Biochemist: The target is Craniofacial development protein 2-like, from Eumetazoa.

Target sequence: MNTRCTYLIVMGDFNAKVGCRKDNEALVGPFGGERNERRERLAAIAESRRLFVGNSFFKKRHGQRWTWISPNGETKNEIDYILCSHRRILKDVGVVGKAFTTGSDHRLVRAKIAIDAKVEK

Starting minibinder: GIPVRLDLQQASPPPEPATARIRITATDRDGNRAVLEIETRRLPNAPAEATERDLPAAAPPRLRVEYLPEARGNVDVLRITVN

Predicted starting complex, target first:
Amino acid sequence: MNTRCTYLIVMGDFNAKVGCRKDNEALVGPFGGERNERRERLAAIAESRRLFVGNSFFKKRHGQRWTWISPNGETKNEIDYILCSHRRILKDVGVVGKAFTTGSDHRLVRAKIAIDAKVEK
Amino acid sequence: GIPVRLDLQQASPPPEPATARIRITATDRDGNRAVLEIETRRLPNAPAEATERDLPAAAPPRLRVEYLPEARGNVDVLRITVN
Repeated sequence: MNTRCTYLIVMGDFNAKVGCRKDNEALVGPFGGERNERRERLAAIAESRRLFVGNSFFKKRHGQRWTWISPNGETKNEIDYILCSHRRILKDVGVVGKAFTTGSDHRLVRAKIAIDAKVEK
Repeated sequence: GIPVRLDLQQASPPPEPATARIRITATDRDGNRAVLEIETRRLPNAPAEATERDLPAAAPPRLRVEYLPEARGNVDVLRITVN
């Protein structure tokens, strides 16, 4: 039988401000910005599917966390995330600088993942 | 198996979810690299379409990346398998 390690990555615009870990949540990390009501659906999906909200596990300054900017430039929110089935393989999740975002209201989100099949058995 | 490090980034055009680009760069411990790019296209009320494109680089070491079509939201789902 072939030994196999399988990982799920879910990423995109969730239109929800997840914020920091709430109560005893294991799948939301301790770092984040503002939280809104829409985060409850995201947190429930993360819990039911056992998906870690990757952004929330890495400390970033506010200027390196927001993923969306309002048309007037005054509001900056974190609403784009990379979720992962395994916390251990996530080495970083963050926003890539502004090189691509001229004229765009969302920034690129990047995850650095390290997988060692022997360790993951 | 040989350890694999992935540098995964989503290069989506942010204002509309009609198309998105996901780039996966895989590097093993020996420094061998492989690059896979997935371009997605979403249609109203239909599952997303995806086209995989291997960029000219070394083949990924026992790594498989599958795009899983989702019918809802502005999210992409990948399944990564390492043998």

Structural biologist: All structures and outcomes here come from computation, not experiment.

Biochemist: Tell me if the binder mutations I22V and L68F compromise binding.

Structural biologist: Yes, predicted binding suffers, so the start remains the baseline. Val22 touches target Met11 as Ile22 does, though the smaller side chain may cover it less well. Loop residue 68 loses a marginal contact with target Leu8. Either mutation could be responsible.

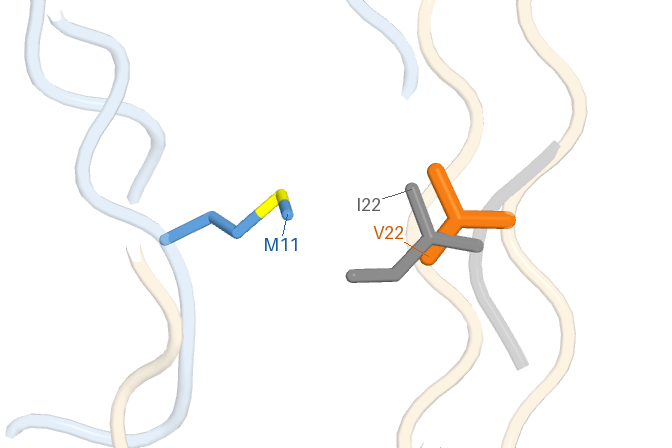
I22V beside target Met11, with the old side chain gray, the new one orange and target residues blue. Dashes in these pictures mark polar contacts in a single prediction; the text goes by what most predictions agree on, which may be fewer bonds.

Biochemist: Would swapping the baseline for the L6Y, L78M variant improve our hit?

Structural biologist: No, a predicted setback. Leu6 lies against target Ile113 and pairs with its backbone; Tyr6 does neither, and the pose shifts. Met78 keeps its backbone bond to target Ile9, so the bulky tyrosine seems the likelier cause.

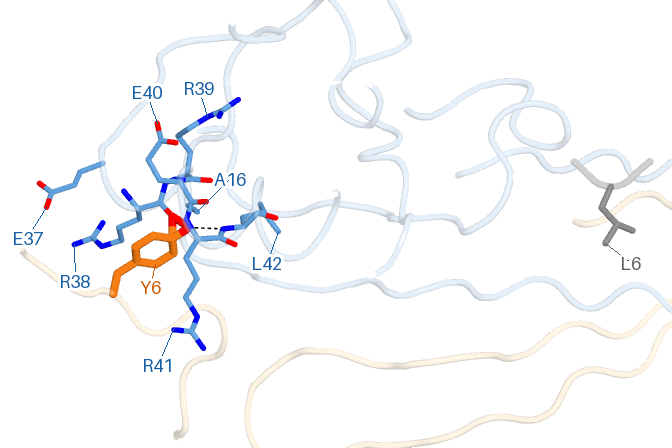
L6Y near target Ala16, Arg41 and Leu42, with the old binder overlaid on the new pose.

Biochemist: Explain what R79V with T81L does to binding.

Structural biologist: It severely impairs predicted binding. Arg79 and Thr81 rest against target Thr6 and Arg4, whereas the variant has no reliable placement. Those polar neighbours may suit hydrophobic replacements poorly.

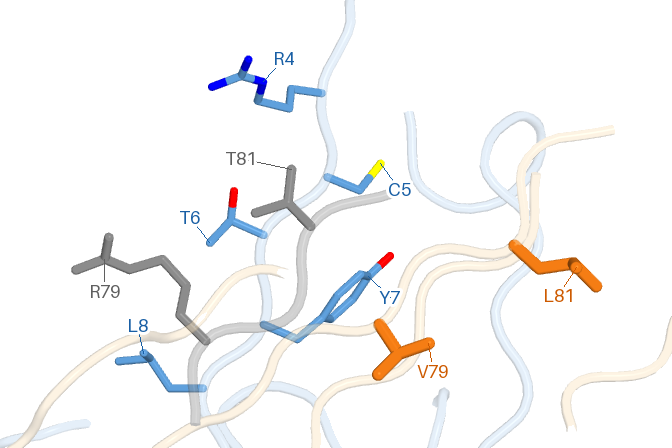
R79V and T81L overlaid on the earlier pose, along target Arg4 to Leu8.

Biochemist: Quick sanity check on L78F with N83F: gain, loss, or wash?

Structural biologist: A predicted loss. Phe78 preserves the backbone bond to target Ile9 and the packing against Met11, while Phe83 meets target Arg4 as the asparagine does. The contacts don't explain the decline.

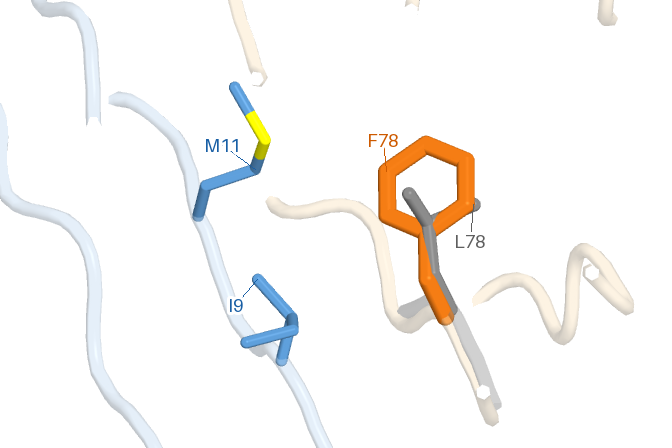
L78F beside target Ile9 and Met11.

Biochemist: What would you expect from P14L with V77Y?

Structural biologist: Expect much weaker binding. Pro14 only grazes target Ser104, while Val77 sits against target Val10. The variant finds no convincing pose; tyrosine may be too large there, but its effect isn't isolated.

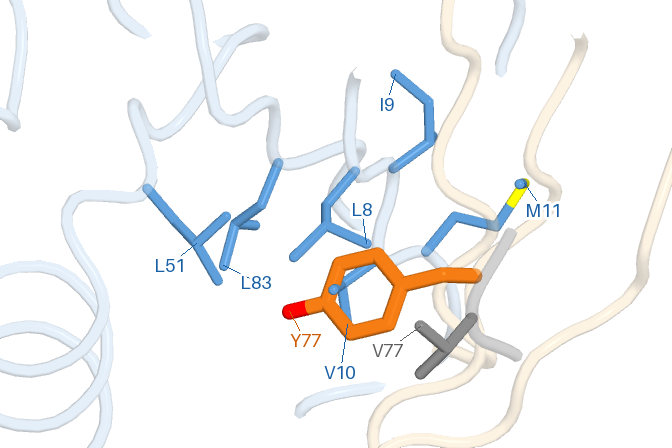
V77Y overlaid on the earlier pose, near target Leu8, Val10 and Leu51.

Biochemist: Tell me if R5E with V75L compromises binding.

Structural biologist: It doesn't; predicted binding strengthens, and both mutations join the baseline. Arg5 lies against target Ala114, which Glu5 only brushes. Val75 touches target Val10, Met11, Gly12 and Phe14, and Leu75 keeps the last two. Leucine may fit that patch better, or glutamate may suit the basic residues along the target's strand.

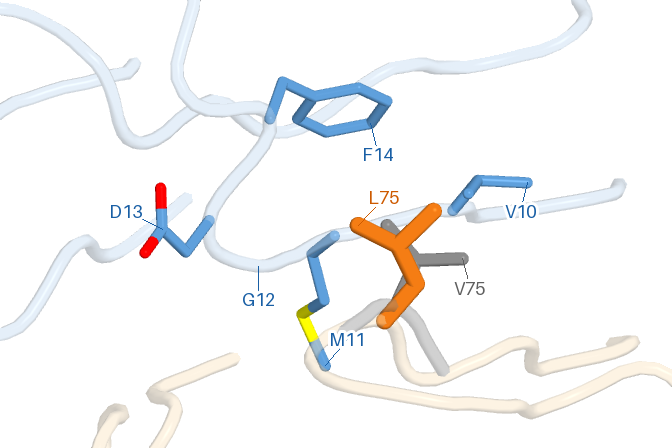
V75L beside target Val10 to Phe14.

Biochemist: Would adding P3I and P13W improve on this baseline?

Structural biologist: No, a large predicted setback. The binder docks differently: residue 3 moves from target Asp116 to the Leu108–Ala111 stretch, and residue 13 leaves target Thr102 and Leu108 for Ile115. Replacing proline frees a backbone NH, which may permit this other pairing.

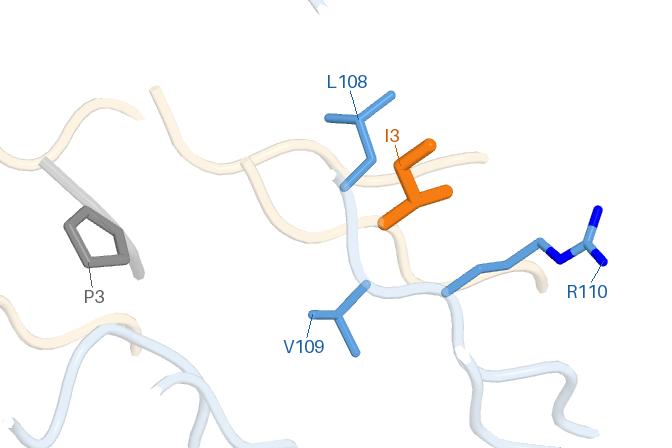
P3I near target Leu108, Val109 and Arg110, with the old binder overlaid on the new pose.

Biochemist: Explain what L75S with D76P does.

Structural biologist: It greatly impairs modelled binding, leaving no dependable pose. Leu75 covers target Gly12 and Phe14, and Asp76 pairs with the backbone of target Met11. Serine offers little hydrophobic surface and proline cannot donate a backbone hydrogen bond, so both plausibly hurt.

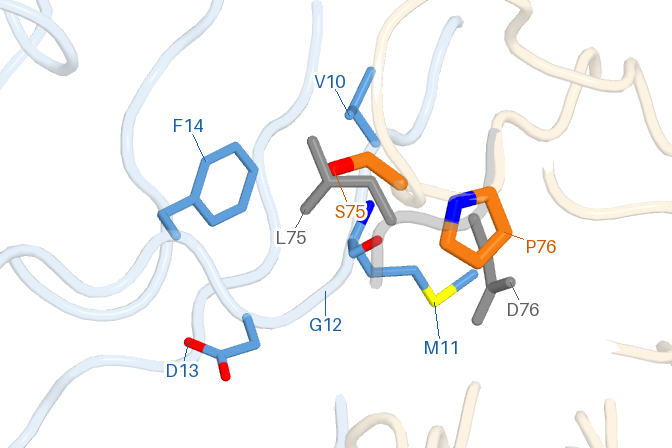
L75S and D76P beside target Val10 to Phe14.

Biochemist: D7R with Q10M: gain, loss, or wash?

Structural biologist: A computed loss. Asp7 forms a salt bridge with target Arg110; Arg7 gives that up and brings positive charge near target Lys112. Met10 keeps the backbone bond to target Val109 and adds packing there and on Met11 and Gly12, but the charge penalty probably outweighs it.

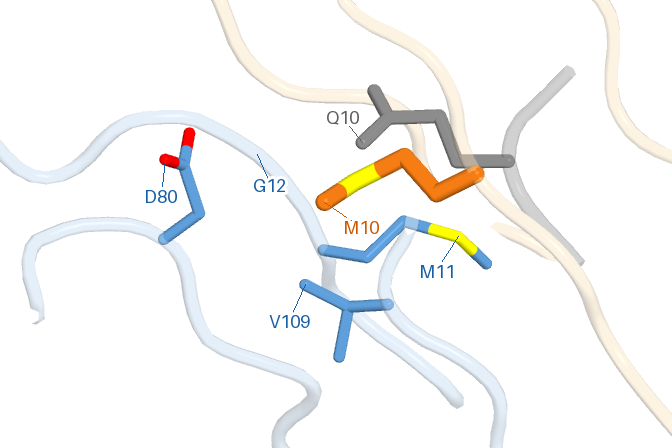
Q10M among target Met11, Gly12 and Val109.

Biochemist: What would you expect if L6F and E16V were applied?

Structural biologist: Expect weaker binding, likely. The pose shifts, and residue 6 trades its backbone bond with target Ile113 for packing against Phe14 and Ile45. Val16 reaches target Ser104, whereas Glu16 has no stable partner. The new packing apparently cannot replace the strand pairing.

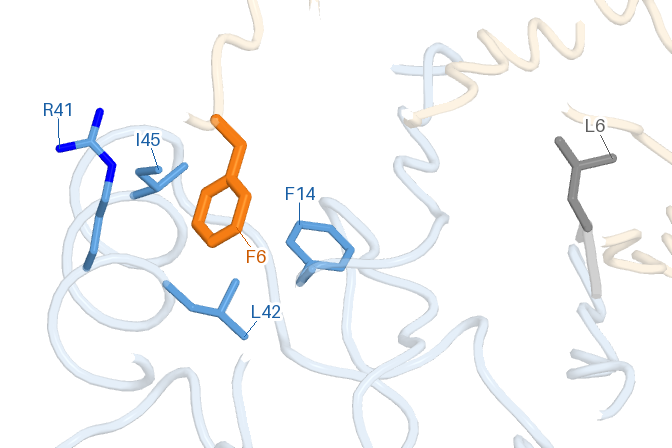
L6F near target Phe14 and Ile45, with the old binder overlaid on the new pose.

Biochemist: Tell me if P3T with P14G compromises binding.

Structural biologist: It doesn't; it strengthens predicted binding, and this becomes the baseline. Residue 3 leaves target Asp116 and only skims Ile113 and Ala114, while residue 14 releases target Asp13 and Ser104. The binder's first strand slides by two residues: Ile2 now pairs with target Ile115, Val4 with Ile113, and Leu6 with Ala111. Removing the rigid prolines may allow this register, though neither mutation can be credited alone.

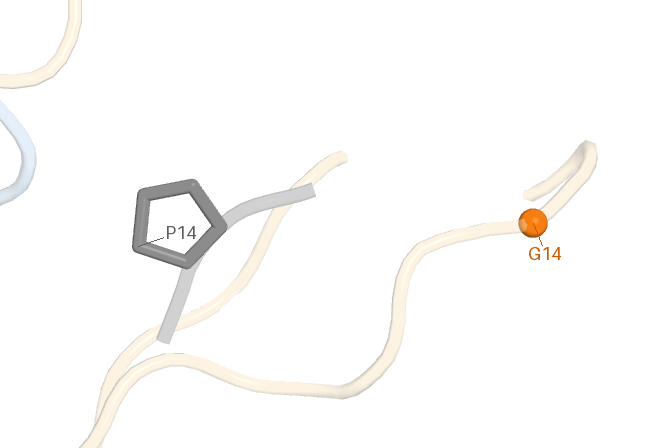
P14G, with the old binder overlaid on the new pose and no target residue close enough to draw.

Biochemist: Would switching to the I22R, R79N variant improve our hit?

Structural biologist: No, a modelled setback. Residues 22 and 79 still touch target Met11 and Thr6, respectively, but nearby packing rearranges, with Leu78 leaving target Met11 for Ile9. A charged arginine may be a poor partner for methionine.

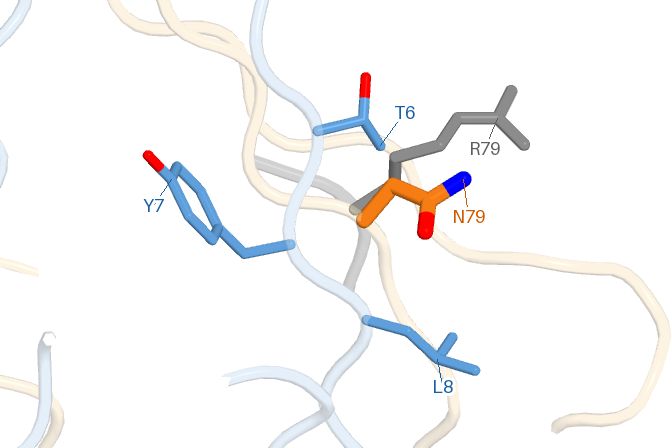
R79N beside target Thr6, Tyr7 and Leu8.

Biochemist: Explain what V4Y with T81S does to binding.

Structural biologist: It sharply impairs predicted binding. Tyr4 keeps valine's hold on target Ile113 and also reaches Ile115, while Ser81 still meets target Arg4. Binder Val82 loses its contact with that same Ile115, so tyrosine may be crowding it out, though this hardly explains so large a drop.

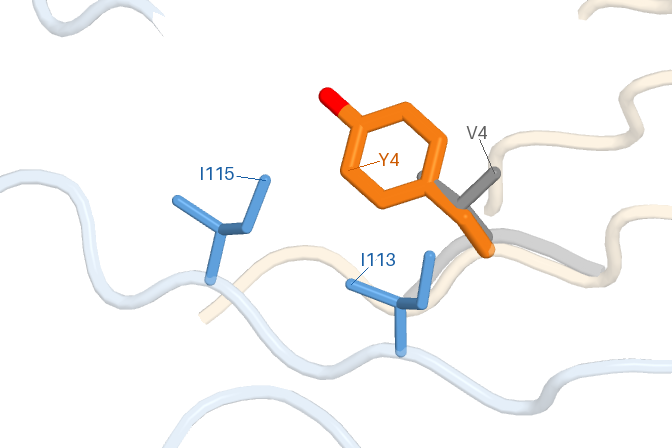
V4Y against target Ile113 and Ile115.

Biochemist: Quick check on L6R with L78I: gain, loss, or wash?

Structural biologist: A predicted loss. The first strand slides another two residues, moving residue 6's backbone bond from target Ala111 to Val109 and breaking Ile2's pairing with target Ile115. Ile78 retains leucine's contacts with target Ile9 and Met11. Arginine may be unsuited to Leu6's hydrophobic site.

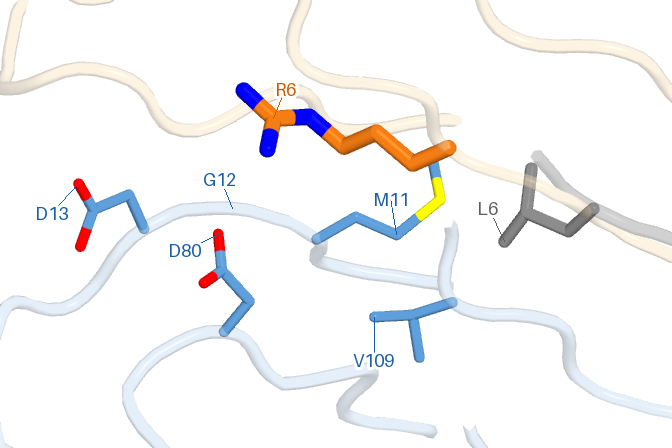
L6R near target Met11, Gly12 and Val109, with the old binder overlaid on the new pose.

Biochemist: What would you expect from I22F with L75K?

Structural biologist: Probably weaker predicted binding. The binder adopts another pose, with residue 22 leaving target Met11 for Tyr7, Ile9, Ile113 and Ile115. Lys75 abandons leucine's site on target Val10, Gly12 and Phe14, a nonpolar patch that presumably disfavors charge.

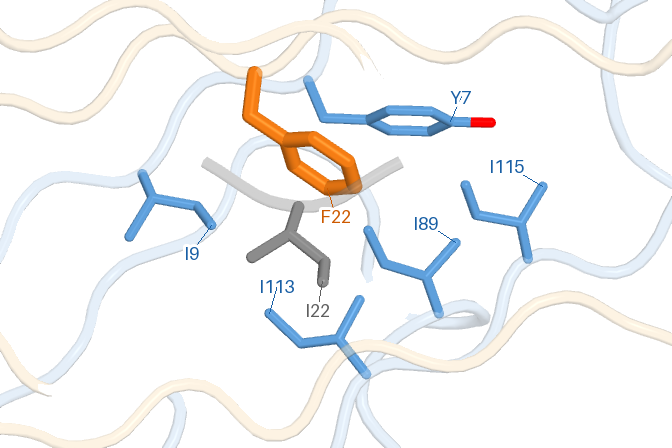
I22F among target Tyr7, Ile9, Ile113 and Ile115, with the old binder overlaid on the new pose.

Biochemist: Tell me if P13Y with L78W compromises binding.

Structural biologist: Yes, predicted binding is compromised. Tyr13 loses proline's contact with target Asp105. Trp78 still touches target Met11 but loses the backbone bond to Ile9, suggesting that its large ring disturbs the strand pairing.

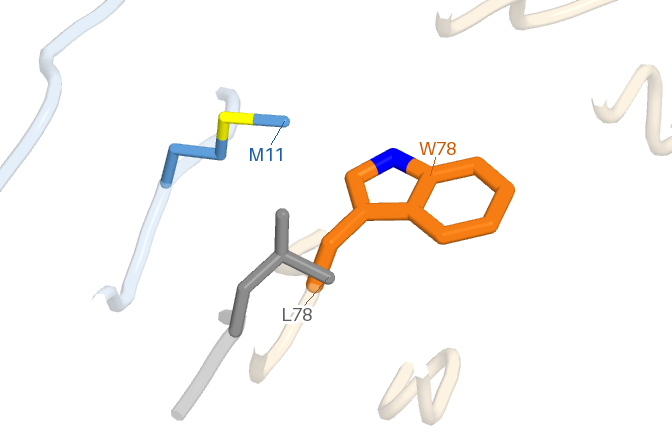
L78W beside target Met11, with the old binder overlaid on the new pose.

Biochemist: Which design comes out best overall?

Structural biologist: The one carrying P3T, R5E, P14G and V75L. It is predicted to bind far better than the start, with a confidently modelled interface.

Final sequence: GITVELDLQQASPGPEPATARIRITATDRDGNRAVLEIETRRLPNAPAEATERDLPAAAPPRLRVEYLPEARGNLDVLRITVN

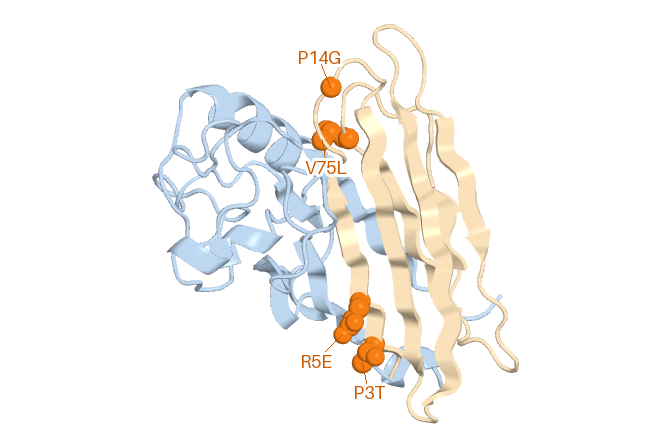
The final complex, with the target pale blue, the binder pale orange and the mutated side chains as orange spheres.

Biochemist: So what does this target want from a binder?

Structural biologist: The predictions favor two binder strands that pair with the target's backbone. In one, Ile2, Val4, Leu6 and Leu8 bond to target Ile115, Ile113, Ala111 and Val109. In the other, Asp76, Leu78, Ile80 and Val82 bond to target Met11, Ile9, Tyr7 and Cys5.

They also favor moderately sized aliphatic side chains: Leu6, Leu8, Ile22 and Leu78 around target Met11, and Leu75 against target Val10, Gly12 and Phe14. Acidic Glu5 and Asp7 form salt bridges with target Arg110, while polar Gln9 and Ser12 hydrogen-bond to the target's Gly103–His106 loop.

Because the mutations come in pairs, single-position lessons are inferences. Still, the predictions favor threonine and glycine over the prolines at binder positions 3 and 14. They argue against aromatics at 4, 6, 77 and 78, positive charge at 6, 7, 22 and 75, and proline within the paired strand at 76.